# An antibody against an AlpA family phage regulatory protein

Our target is an AlpA family phage regulatory protein from Gammaproteobacteria: MNSPFISLKETTAFTGLPRSTLIKHSKTGQFPPLIRLLGNRIAFVRADVQAWIDKRVNSTQEAA

Our starting binder is an antibody Fv: VH: EVQLVESGAEVKKPGASVKVSCKASGYIFILYDIHWVRQAPGQRLEWMGWIDTVDGETKYSQKFQDRVTITRDTSASTAYMELSSLRSEDTAIYYCARFQDFVIYDIFGRPYEREDYWGQGTLVTVSS VL: QSALTQPASVSGSPGQSITISCTGTSSDVRRMNYVSWFQQHPGKAPKLMLYDVSKRASGVSSRFSGSKSGNTASLTISGLQAEDEADYYCSSRGRGNTHVFGGGTKLTVL

Every structure and binding effect here is computed; nothing has been measured. Residues are numbered sequentially along each chain, without an antibody numbering scheme.

Let's begin with the site. The target's helices present positively charged R19, K24 and K27 alongside hydrophobic I23. Its strands and loops add F5, the stretch from P33 to L37, and I42. Heavy-chain loops CDR-H1 and CDR-H2 mainly face the helical side, while CDR-H3 runs along target P33 to R36.

Each round makes substitutions in the working design, our best so far, and we keep them only if the prediction improves.

## CDR-H1 and CDR-H3 on the hydrophobic surface

Round 1 makes heavy-chain I28L and Y105L. The isoleucine rests on target I42; the tyrosine lies against target P33 and forms backbone hydrogen bonds with L34 and R36. Predicted binding is stronger, so we keep both. Heavy-chain L28 makes only glancing contacts, while L105 preserves the tyrosine's contacts and adds target I35. That extra packing may explain the gain, though we cannot separate the substitutions.

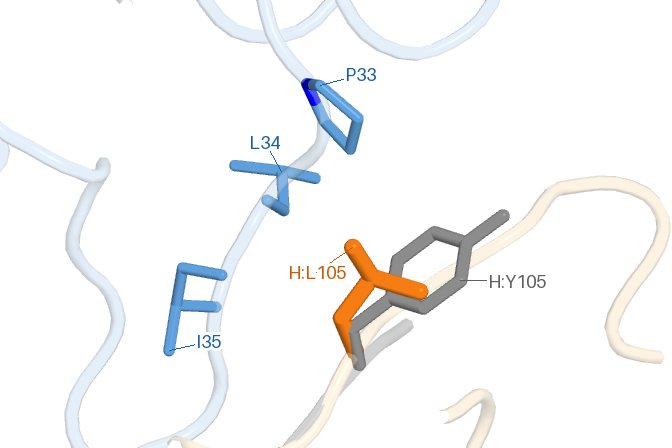
Heavy-chain Y105L beside target P33, L34 and I35, with the old side chain gray, the new one orange and the target blue. These views use one predicted model apiece and draw its polar contacts as dashes; only those that persist from model to model count as bonds in the text.

Round 2 tries heavy-chain L28S and D106N. The leucine grazes target L8, R19 and I23, and the aspartate grazes target I35 and R36. The modelled interaction gets weaker. Serine finds no lasting contact, asparagine sits much as aspartate did, and heavy-chain E115 loses its salt bridge to target R36. Less hydrophobic surface or less negative charge could be responsible.

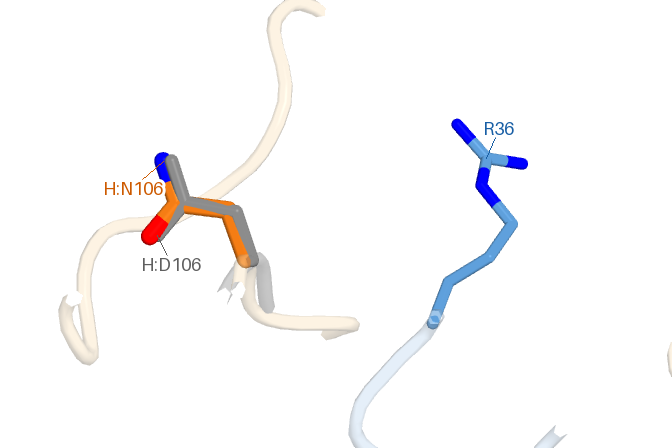
Heavy-chain D106N near target R36.

In round 3 we have heavy-chain L31N and I104V. The leucine touches target I42 and hydrogen-bonds through its backbone to K27; the isoleucine lies against target L34 and R36. Predicted binding is far weaker, and the antibody cannot be placed reliably. Both substitutions reduce hydrophobic surface, which is a plausible cause.

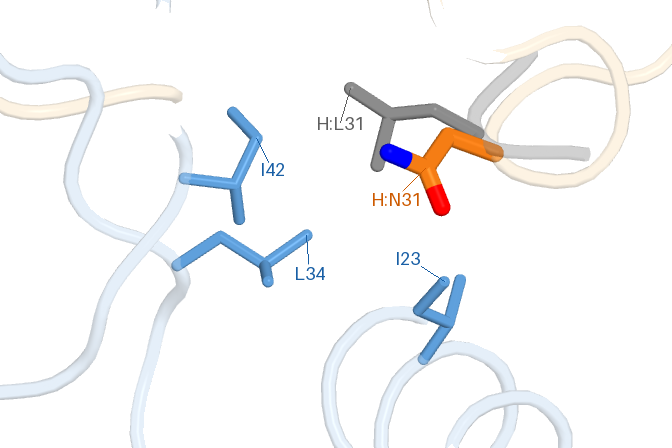
Heavy-chain L31N laid onto the earlier pose, with target I23, L34 and I42.

Round 4 pairs heavy-chain Y32L and I107R. The tyrosine brushes target K27 and R36, and the isoleucine sits on target F5. Here the modelled interaction gets much weaker. Arginine still reaches F5, but heavy-chain I104 loses its packing on target L34 and R36. Added positive charge near a basic surface may unsettle the loop, as might removing the tyrosine ring.

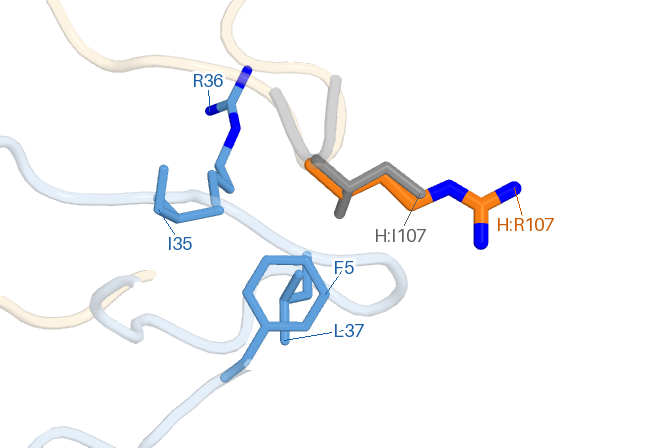
Heavy-chain I107R with target F5, I35, R36 and L37.

Round 5 brings heavy-chain L31I and D101N. The leucine contacts target I42 and K27, whereas the aspartate has no steady partner on the target. The modelled interaction gets stronger, and both join the working design. Isoleucine adds packing on target I23 and L34, and heavy-chain G26 gains a backbone hydrogen bond to target N40. Isoleucine's branching probably fits better, although asparagine, still out of contact, could help indirectly.

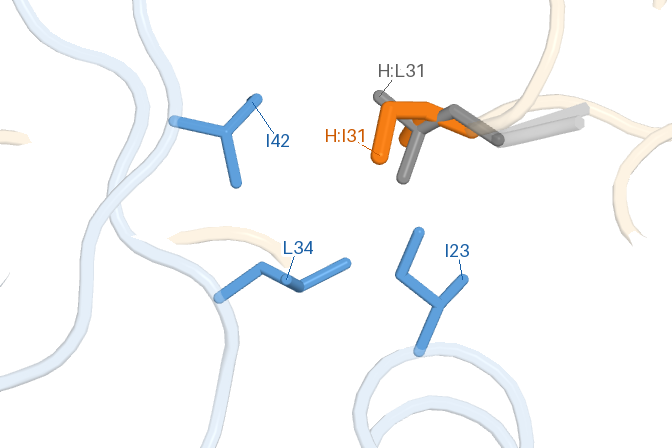
Heavy-chain L31I among target I23, L34 and I42.

Round 6 applies heavy-chain I31L and L105P, replacing the residues that cover target I23, L34 and I42, and target P33 and I35, respectively. The result is far weaker predicted binding. Leucine packs only against target I23. Proline loses the packing at its position and the backbone bond to target L34, likely because it has no amide hydrogen to donate.

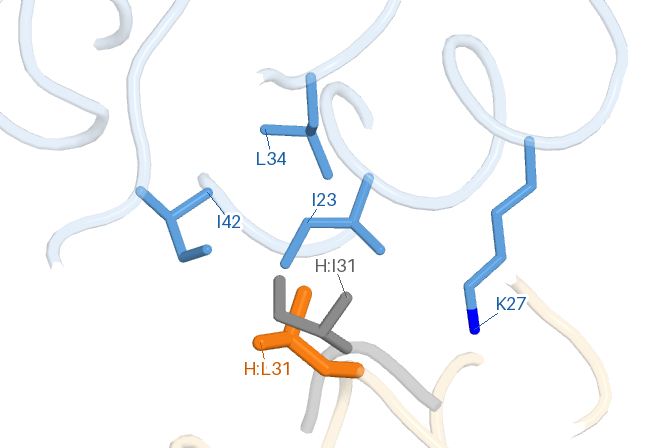
Heavy-chain I31L with target I23, K27, L34 and I42.

## The helical face around target K24 and K27

Round 7 makes heavy-chain D52T and V54W. The aspartate forms salt bridges with target K24 and K27, and the valine meets target S20 and I23. Predicted binding is much weaker, with no dependable arrangement of the complex. We can suspect lost charge pairing, crowding by tryptophan, or both.

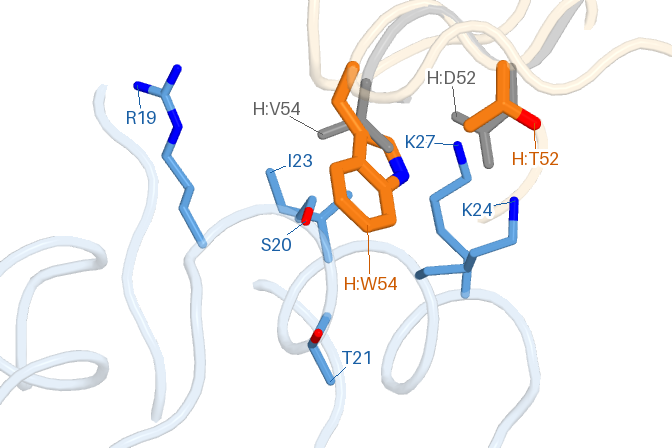
Heavy-chain D52T and V54W laid onto the earlier pose, near target S20, I23, K24 and K27.

For round 8, take heavy-chain I31Y and F102R. The isoleucine sits among target I23, L34 and I42, while the phenylalanine leans on target K27. The modelled interaction gets far weaker, and no trustworthy pose emerges. Tyrosine may be too large for that patch, and arginine would put positive charge beside a lysine.

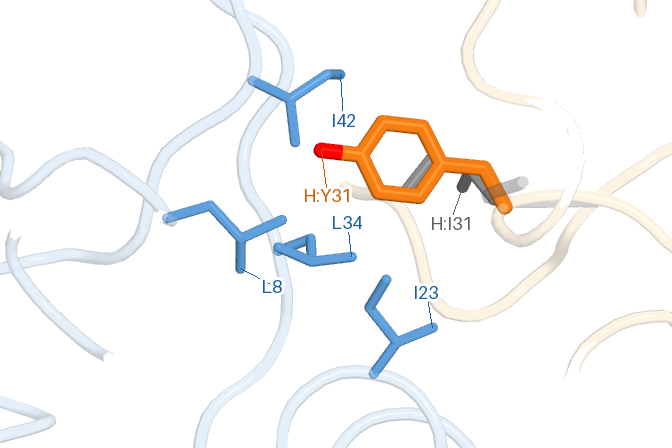
Heavy-chain I31Y with target L8, I23, L34 and I42.

## Target R36 and the surrounding surface

Round 9 combines heavy-chain I104R and Y112L. Both original residues lie against target R36; the isoleucine also touches target L34, and the tyrosine hydrogen-bonds to R36's backbone. Binding is predicted to be much weaker. Leucine keeps the packing without the bond, while arginine only skims the surface. Repulsion from target R36 is a reasonable suspect.

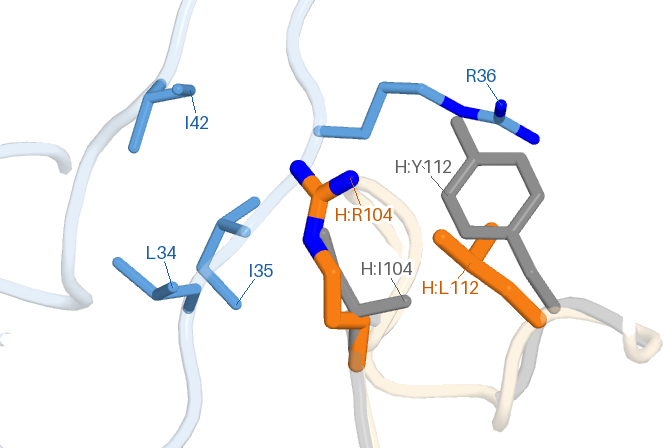
Heavy-chain I104R and Y112L beside target L34, I35, R36 and I42.

Round 10 tests heavy-chain V103L and Y112F. The valine grazes target P33 and L34, and the tyrosine holds target R36 as before. Predicted binding is essentially unchanged. Leucine settles against target P33, and phenylalanine packs without hydrogen-bonding. Either that bond matters little or the new packing offsets its loss.

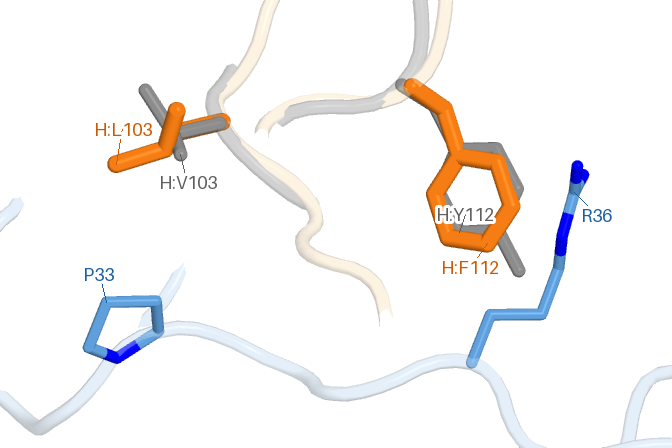
Heavy-chain V103L and Y112F with target P33 and R36.

In round 11 come heavy-chain L28G and F102V. The leucine lightly touches target I42; the phenylalanine rests on target K27. The modelled interaction weakens sharply. Valine still meets K27, but glycine has no steady contact, and heavy-chain G26 loses its bond to target N40. A looser CDR-H1 or the missing aromatic ring may account for this.

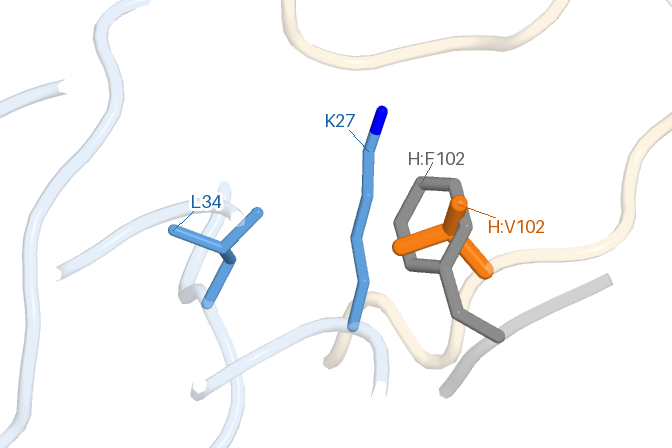
Heavy-chain F102V near target K27 and L34.

Round 12 makes heavy-chain L28V and I107L, where the leucine grazes target I42 and the isoleucine covers target F5. The modelled interaction holds about level. Valine sits more firmly on I42, while the new leucine only brushes F5 and its neighbours, so small effects may cancel.

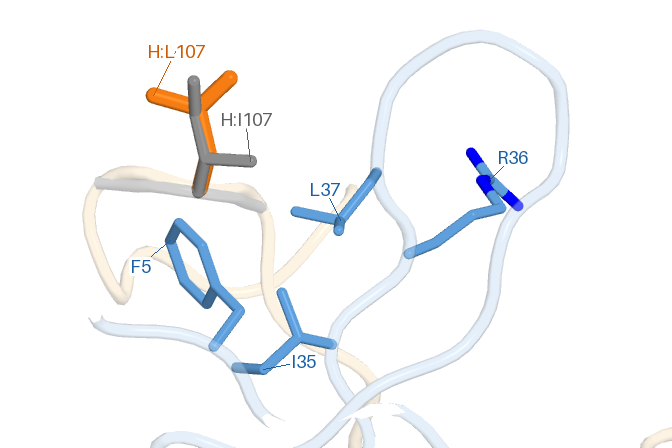
Heavy-chain I107L with target F5, I35, R36 and L37.

## Across the site, from target R19 to R36

Round 13 introduces heavy-chain I30T and D33Y. The isoleucine contacts target R19 and I23, and the aspartate forms a salt bridge with target K27. Predicted binding is far weaker, leaving the antibody's position uncertain. Giving up hydrophobic packing and a charge pair together probably costs too much.

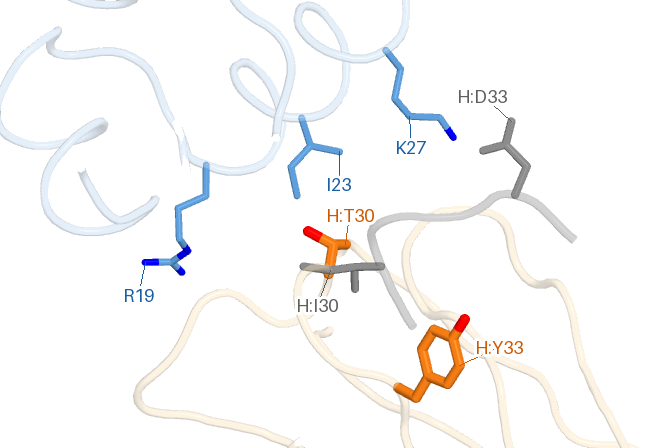
Heavy-chain I30T and D33Y with target R19, I23 and K27.

Round 14 tries heavy-chain L105Y and Y112R. The leucine covers target P33 and I35, and the tyrosine engages target R36. We see about the same predicted binding. The new tyrosine loses I35 but retains the backbone bonds, and arginine packs against R36 despite their like charges. The contacts don't explain why this costs so little.

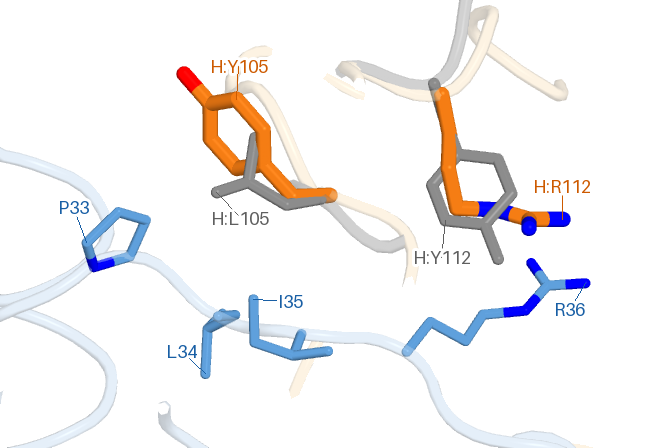
Heavy-chain L105Y and Y112R along target P33, L34, I35 and R36.

Round 15 pairs heavy-chain V54D and Y112L. The valine touches target S20 and I23; the tyrosine packs against target R36 and bonds to its backbone. Predicted binding is stronger, and we carry both forward. Aspartate keeps the S20 contact and forms a salt bridge with target R19, while leucine stays against R36. The new charge pair is the likely contributor, though it is never tested alone.

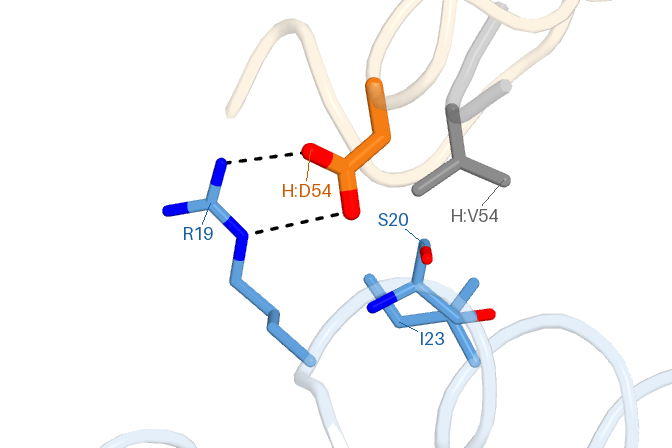
Heavy-chain V54D beside target R19, S20 and I23.

Round 16 makes heavy-chain L112Y and light-chain M32Y. The leucine rests on target R36, and the methionine has no lasting target contact. The modelled interaction hardly changes, so the working design stands. Heavy-chain Y112 regains its hydrogen bond, and light-chain Y32 finds no steady partner. This suggests the bond is dispensable and points toward heavy-chain D54 for the previous gain.

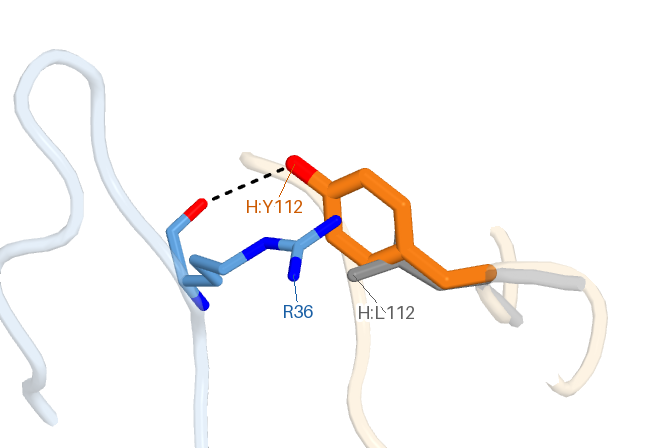
Heavy-chain L112Y next to target R36.

Round 17 applies heavy-chain I30V and I31E. The first isoleucine touches target R19 and I23, and the second sits among target I23, L34 and I42. Predicted binding becomes much weaker, and the complex has no reliable geometry. Burying glutamate in a hydrophobic patch is probably costly, and the shorter valine may add to that.

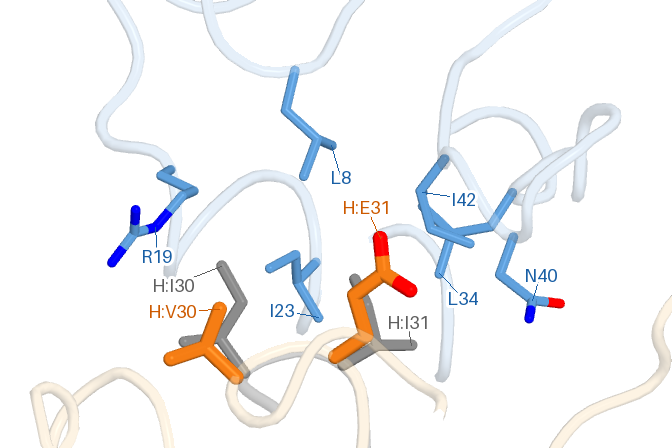
Heavy-chain I30V and I31E laid onto the earlier pose, with target R19, I23, L34 and I42.

## The whole interface

The best design is the one from round 15, with far stronger predicted binding than the start and a confidently modelled interface. It carries heavy-chain I28L, L31I, V54D, D101N, Y105L and Y112L.

Here is its sequence: VH: EVQLVESGAEVKKPGASVKVSCKASGYLFIIYDIHWVRQAPGQRLEWMGWIDTDDGETKYSQKFQDRVTITRDTSASTAYMELSSLRSEDTAIYYCARFQNFVILDIFGRPLEREDYWGQGTLVTVSS VL: QSALTQPASVSGSPGQSITISCTGTSSDVRRMNYVSWFQQHPGKAPKLMLYDVSKRASGVSSRFSGSKSGNTASLTISGLQAEDEADYYCSSRGRGNTHVFGGGTKLTVL

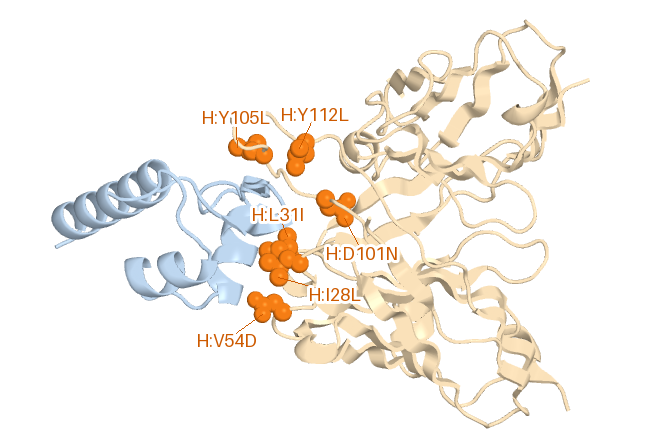
The final complex, with the target pale blue, the binder pale orange and side chains that differ from the start as orange spheres.

So what does this target want? First, the predictions favor acidic residues facing its basic helix: heavy-chain D33 for target K27, heavy-chain D52, D55 and E57 for target K24, and heavy-chain D54 for target R19.

Second, they favor well-fitted hydrophobic side chains. Heavy-chain I31 sits among target I23, L34 and I42, supported by heavy-chain I30 and a leucine or valine at 28. Heavy-chain F102, I104 and I107 extend the packing, and L105 supplies backbone bonds to target L34 and R36. Heavy-chain position 112 is permissive, accommodating leucine, tyrosine, phenylalanine and even arginine.

They disfavor heavy-chain variants with polar or bulky residues at 31, proline at 105, arginine at 102, 104 or 107, very small residues at 28, or loss of the acids at 33 and 52. Because the substitutions come in pairs, each of these preferences remains an inference.